The target was an HxlR-family transcriptional regulator from Alphaproteobacteria. Its binding site spanned helices and loops, with several arginines set among alanines and other uncharged residues.

Target sequence: MDITLLVNVTARAWSLDILARIAEGTPCRQAPLIAATGAGRTAFAASLSHLMSLGLLERNPGHGHPLRPEFRLTQDGERIAPIAARIIGTVRNRPEAPLLRRSWTVPVLVVTAQPCFFGEIRQKLTPITDRALSQSLLKLETEKMVEREVDTTARPPRPSYRAVDLGSRIAQAVVA

The starting design, a 64-residue minibinder: MREIAEQLRRRLAGKSPDQIEDVLIDSGLFTQLETDLIMDALENGGDYLPAEVIARLKEKFDLD

Structure prediction before any mutation:
């Protein structure tokens, strides 16, 4: 999954979790998917609509009675859903799992798989704001998913960021 | 007539920035980028929020 698609998928909080649950065999219906993800109905509906607008999910057209299942993965969705399952799997049953629903968690971890300066991260994640990037890095550093190190060879000296531990595993799940 | 950011700060008084962001995310009303803009406006003040975002904030939080 390229970085542009990843940023688009994570623009809604539950998109990755919905794709992951479908790949893991949850029935492609609203009620089972809400139950599996734990999303509120409004937030779930927004993420579901977003996946459809990205061409990853579509309504099952259905004929006759009853309509089952309600949704299905598109060809692109079939390619992406297993990746989403790997990402979510890294945090399954861990206290860090809710962090993946925050704006920029997964994109920041991916672009910091190798040491990266603040300005380089911002460039790779346009249109991210400086505030959003600073807050994401602070949270990830607090959670020990990103390590901050001052590069004293830079003029002026400036911090470098790198995904570590669970953060590194999340980044590798995207590319593996 | 007062800034939407000031009204929103009053409605969310006592919540940390993380808690405020969670409220916005859980509402399902805003994209991640729109949430970023709202959080920036709360911190710095300003009138640069899109009209659609302002309308949703007014409805959700019962603002003037």
């Amino acid at each position: 999954m390229d970085i542009t698609l990843l940023v688009n998928v994570t623009a809604r909080a539950w998109s990755l979790d919905i794709l992951a649950r479908i790949a893991e065999g949850t029935p492609c219906r609203q009620a089972p998917l809400i139950a599996a993800t734990g999303a509120g109905r409004t937030a779930f509906a927004a993420s579901l609509s977003h996946l459809m607008s990205l061409g990853l999910l579509e309504r099952n057209p259905g004929h006759g009675h009853p309509l089952r299942p309600e949704f299905r993965l598109t060809q692109d969705g079939e390619r992406i859903a297993p990746i989403a399952a790997r990402i979510i799997g890294t945090v399954r049953n861990r206290p860090e799992a809710p962090l993946l629903r925050r704006s920029w968690t997964v994109p920041v971890l991916v672009v910091t798989a190798q040491p990266c300066f603040f300005g380089e991260i911002r460039q790779k994640l346009t249109p991210i704001t400086d505030r959003a990037l600073s807050q994401s890095l602070l949270k990830l550093e607090t959670e020990k998913m990103v390590e901050r190190e001052v590069d004293t060879t830079a003029r002026p000296p400036r911090p470098s960021y790198r995904a570590v531990d669970l953060g590194s595993r999340i980044a590798q799940a995207v590319v593996a | 007539m007062r800034e939407i950011a000031e009204q929103l700060r009053r409605r969310l008084a006592g919540k940390s920035p993380d808690q405020i962001e969670d409220v916005l995310i859980d509402s399902g009303l805003f994209t991640q980028l729109e949430t970023d803009l709202i959080m920036d406006a709360l911190e710095n003040g300003g009138d640069y929020l899109p009209a659609e975002v302002i309308a949703r904030l007014k409805e959700k939080f019962d603002l003037d």

All structures and outcomes here came from computational prediction, and none was measured experimentally.

At the start, D18, E21 and D22 in the binder's second helix formed salt bridges with target R102, and D18 also paired with target K139. In the following loop, the backbone of F30 hydrogen-bonded to target R12. From the third helix, Q32 hydrogen-bonded to target T10, A11, R101 and S103, and D36 to target S103 and W104, while D40 and E43 met target R131. Each mutant was made by editing the running best binder and was compared with it.

The first mutant combined E21S in the second helix with L33E in the third, and the modelled interaction became much weaker. E21 had lain against target R102 and paired with its charge, while L33 had grazed target P127. No reliable pose emerged, so the loss of that salt bridge was only a possible cause. The starting design remained the running best.

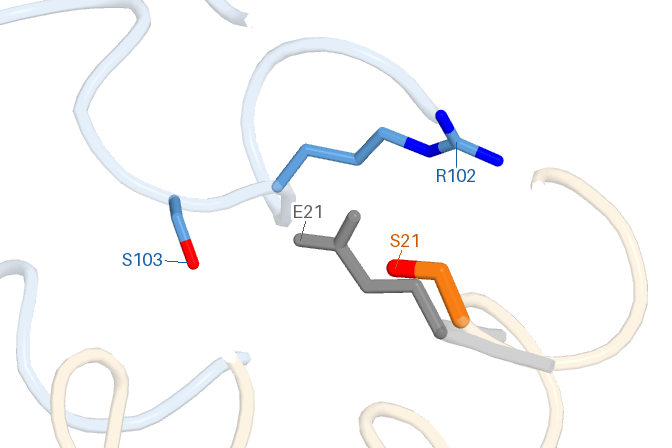
E21S near target R102 and S103, with the old side chain in gray, the new one in orange and target residues in blue. Only one of the repeated predictions is pictured each time, with dashes for its possible hydrogen bonds; the text counts only contacts that most of the models share.

D22I in the second helix, with T31Q in the loop, was strongly disfavored by the calculation and was dropped. Isoleucine could not replace the salt bridge from D22 to target R102, and glutamine lengthened a side chain that had only brushed target A11 and R12. The mutant could not be placed with confidence, leaving its contacts unknown.

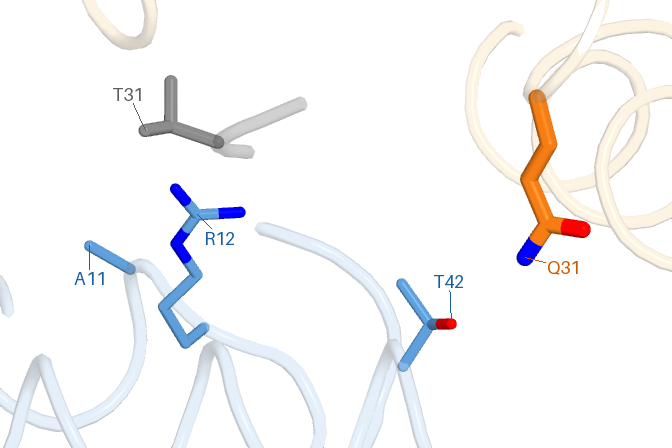
T31Q, laid onto the earlier design's pose, beside target A11, R12 and T42.

D22W together with Q32S was predicted to be advantageous, and this mutant became the running best. Tryptophan traded the salt bridge for packing against target P98, R101 and R102, plausibly because a broad ring suits proline and the long arginine side chains. Serine gave up most of the glutamine's hydrogen bonds but kept the backbone-to-backbone bond and packing with target A11. Elsewhere, binder D26 gained a salt bridge to target R101, and D40 lost its packing on target R131.

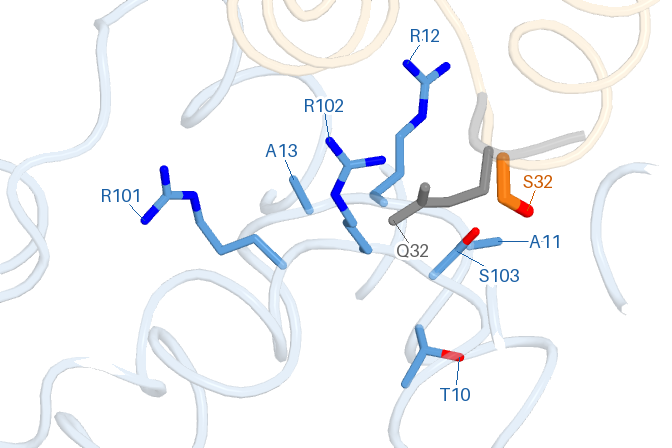
Q32S among target T10, A11, R101 and S103.

Three edits in the third helix, S32R, M39F and E43F, were computed to be unfavorable and were not kept. R32 added hydrogen bonds to target V7 and T10 and packed more widely than serine had, while F39 rested on target R131 as methionine had done. However, F43 lost the salt bridge to R131, and binder D26 lost its own to target R101. The added contacts apparently did not repay those losses.

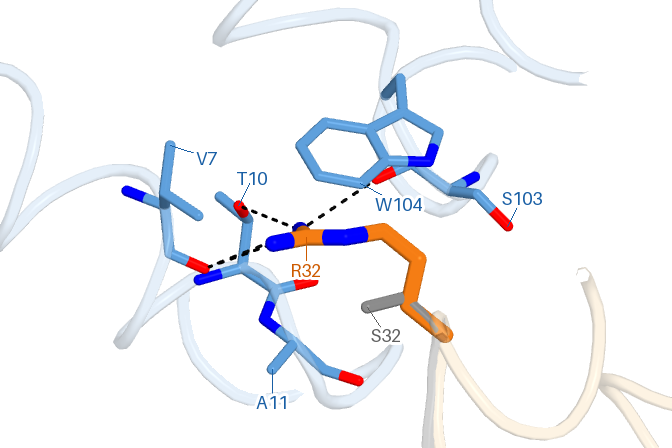
S32R with target V7, T10, A11, S103 and W104.

With E21Y, T31D and D40Q, the modelled interaction got stronger, and all three edits were carried forward. Y21 still packed against target R102 and, in place of the salt bridge, hydrogen-bonded to the backbone of target S103. D31 settled against target R12, where a negative charge may have helped. In the third helix, Q40 made only glancing contact with target T129 and R131. No single edit could be credited.

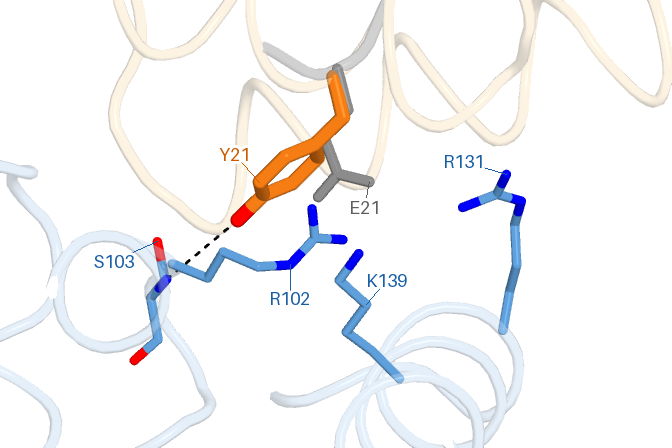
E21Y with target R102, S103, R131 and K139.

I25V in the second helix and E43D in the third were predicted to be tolerated, with no clear change, so the running best stood. Position 25 touched the target only lightly with either side chain. The shorter D43 preserved the salt bridge to target R131 and also packed against it, and binder D18 regained a salt bridge to target K139, without a net benefit.

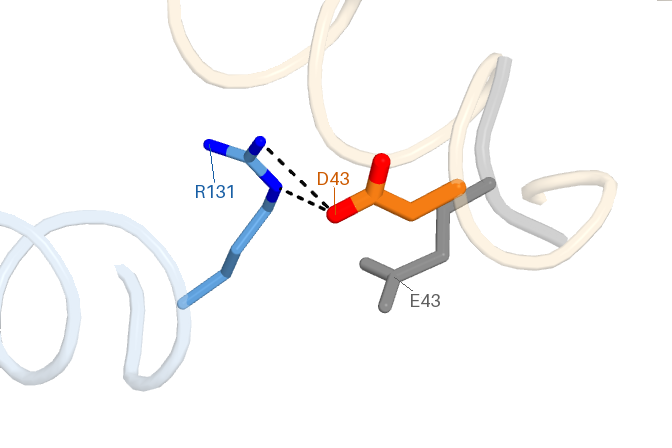
E43D beside target R131.

The mutant carrying D18Q and D36S was expected to be a much weaker binder and was discarded. D18 had paired with target R102, while D36 had hydrogen-bonded to target W104 and packed against A132. Removing two carboxylates from a binder facing so basic a site was a likely cause, although there was no trustworthy pose to inspect.

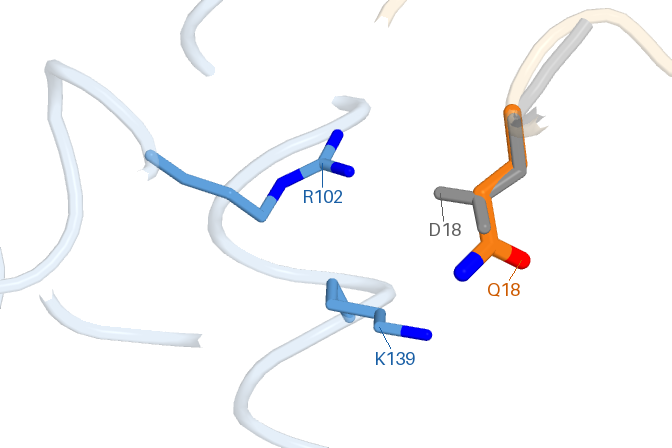
D18Q, superimposed on the earlier design's pose, near target R102 and K139.

S32Y and E43A, both in the third helix, were predicted to be very damaging, and neither was retained. S32 had sat close against target A11, where a tyrosine ring may have been too bulky, and alanine could not keep the salt bridge from E43 to target R131. The calculation found no convincing placement to test either idea.

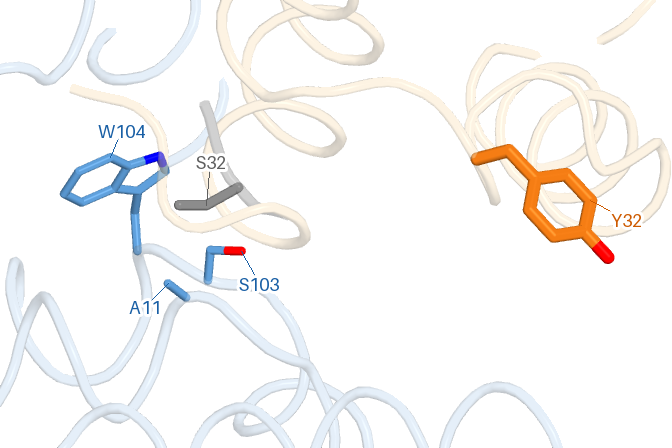
S32Y, overlaid on the earlier design's pose, with target A11, S103 and W104.

The calculation strongly disfavored Y21M with M39R, leaving the running best unchanged. M21 still lay against target R102 but lost the hydrogen bond to the target S103 backbone. R39 exchanged packing on target R131 for packing and a hydrogen bond with target Q135. It also brought a positive charge close to R102, which probably caused repulsion.

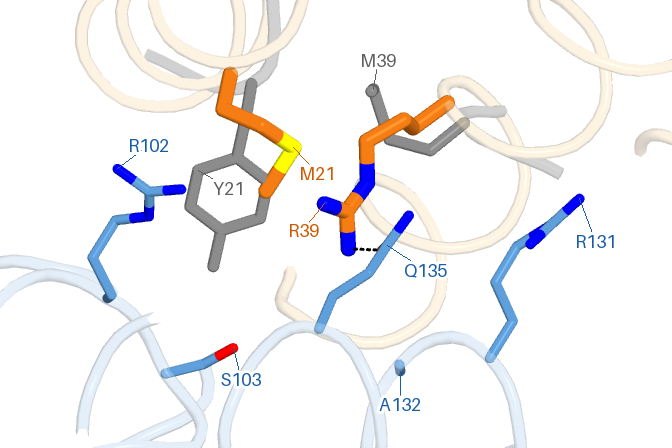
Y21M and M39R with target R102, S103, R131 and Q135.

Two loop edits, G28A and D31R, made the modelled interaction far weaker and were set aside. Both original residues had engaged target R12, G28 through its backbone and D31 by packing. No dependable pose resulted. Alanine may have restricted a backbone shape that glycine allowed, and R31 may have been repelled by the target arginine.

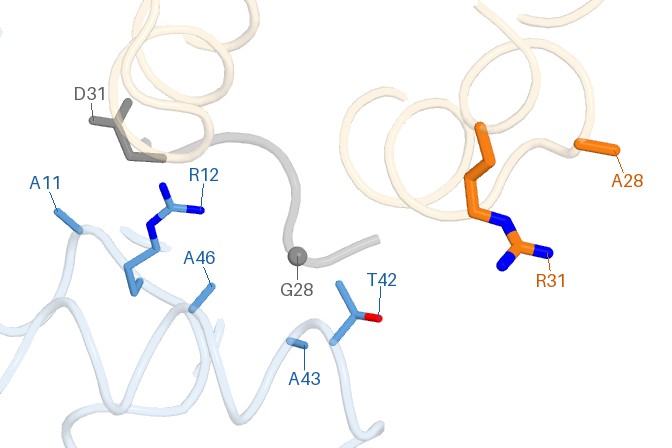
G28A and D31R, laid onto the earlier design's pose, near target A11, R12, T42 and A43.

T35E and E43D in the third helix were computed to be favorable, giving a new running best. T35 had made no lasting contact, and E35 only skimmed target S103. D43 again added packing to the salt bridge with target R131. Binder D18 picked up target K139 and I25 packed against target R102, although Y21 lost its backbone partner at S103. Because E43D had brought no gain alongside I25V, the benefit could not be assigned to it alone.

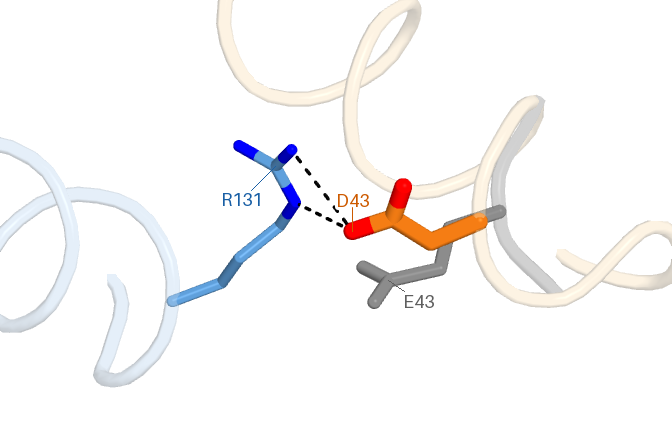
E43D and the neighboring target residue R131.

S16T, D26E and S27T together were expected to give a weaker binder and were not adopted. Loop position 16 had no steady contact before or after. In the second helix, position 26 kept a faint contact with target R101 and lost one with A43, while position 27 still grazed target T42. These small differences did not explain the result.

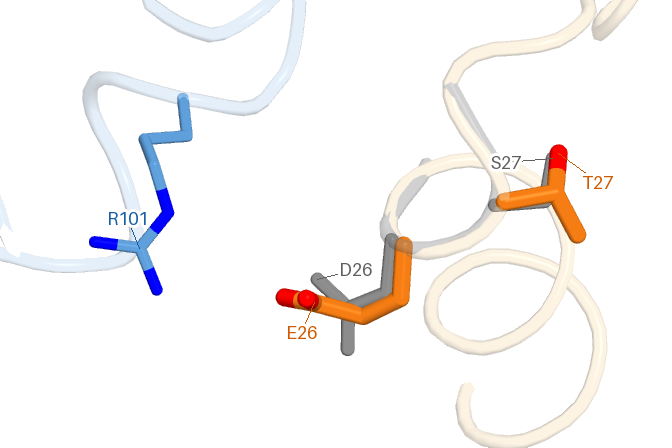
D26E and S27T with target R101.

The next mutant, Q7R with S16T and I25V, was disfavored by the calculation and was dropped. Neither position 7, in the first helix, nor position 16 held onto the target. I25 had by now been packing against target R102, whereas the shorter valine merely brushed target A13. Binder D18 also lost its salt bridge to target K139, though Y21 recovered its hydrogen bond to target S103.

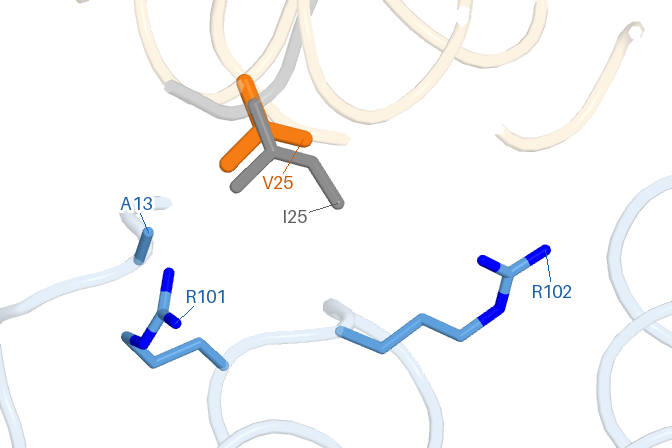
I25V near target A13, R101 and R102.

When I25V was paired with S27T, the modelled interaction got much weaker, and the running best stayed in place. Valine again lost the packing on target R102, T27 remained at the fringe of target T42, and binder D31 stopped packing against target R12. Isoleucine's extra carbon may have mattered once it reached R102, which would fit the earlier tolerance of valine, when that contact was absent.

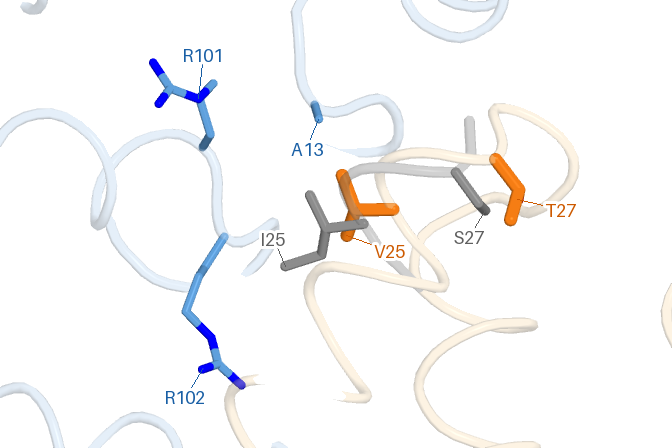
I25V and S27T with target A13, R101 and R102.

W22D with L33R was computed to be highly unfavorable and was not carried forward. Aspartate restored the original salt bridge to target R102 but gave up the ring's packing across target P98, R101 and R102. R33 hardly reached target P127, where leucine had packed, and binder Q40 lost its packing on target R131. The recovered charge pair seemed a poor exchange for these contacts.

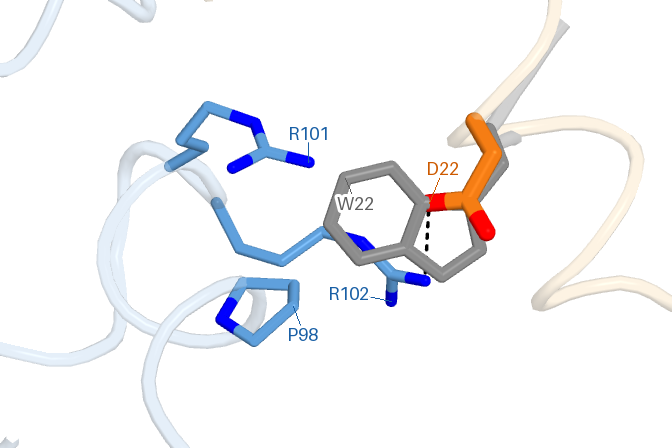
W22D beside target P98, R101 and R102.

D18E, together with the loop edits L29R and F30W, was predicted to be severely damaging and was discarded. E18 kept the salt bridges to target R102 and K139, R29 still touched target R12 and T42 lightly, and W30 kept the backbone hydrogen bond to R12. Binder L33 and E35 even gained contacts with target W104 and S103, respectively. The contacts offered no explanation, though a new positive charge near R12 may have contributed.

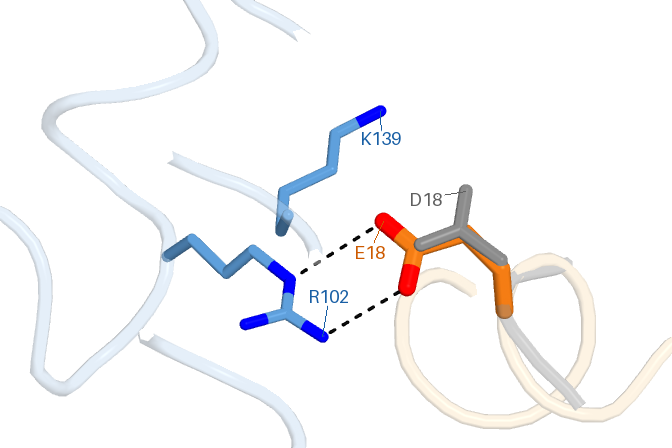
D18E with target R102 and K139.

W22D and V23I, both in the second helix, gave a mutant expected to be a far weaker binder, and it was not kept. This time D22 made no stable contact, and binder I25 also lost its packing on target R102. Position 23 engaged the target with neither side chain, so the missing tryptophan was the likelier cause, although V23I could have acted within the binder.

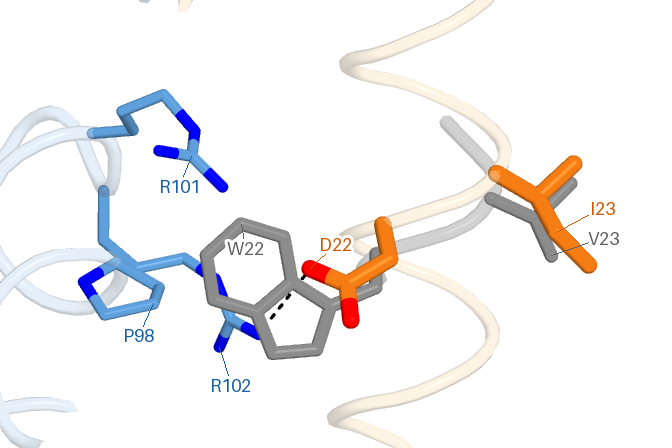
W22D and V23I with target P98, R101 and R102.

The best design overall was the one formed by adding T35E and E43D. It carried E21Y, W22 from the D22W edit, T31D, Q32S, T35E, D40Q and E43D, had a confidently modelled interface, and was predicted to bind far more strongly than the starting design.

Final sequence: MREIAEQLRRRLAGKSPDQIYWVLIDSGLFDSLEEDLIMQALDNGGDYLPAEVIARLKEKFDLD

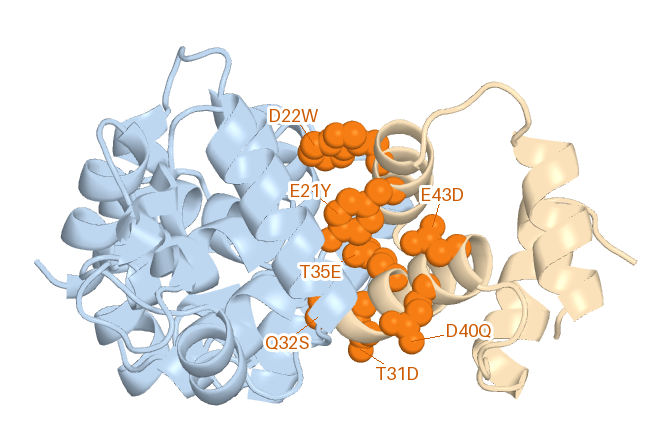
The whole final complex, with the target in pale blue, the binder in pale orange and side chains that differ from the start as orange spheres.

The predictions favored a binder that met this target's arginines with both packing and negative charge. In the second helix, that meant aspartate at 18 pairing with target R102 and K139, tryptophan at 22 covering target P98, R101 and R102, and tyrosine at 21 and isoleucine at 25 against R102. In the loop, the G28 and F30 backbones and an aspartate at 31 held target R12. The third helix did best with a small serine at 32 against target A11, leucine at 33 on target P127, aspartate at 36 bonded to target W104, and glutamine at 40 with an acidic residue at 43 on target R131.

Since edits always came in groups, these preferences remained inferences. The calculation disfavored mutants that put arginine at binder positions 29, 31, 32, 33 or 39, removed the acids at 18, 36 or 43, enlarged S32 or gave up W22. Extra contacts alone did not reliably strengthen the predicted binding.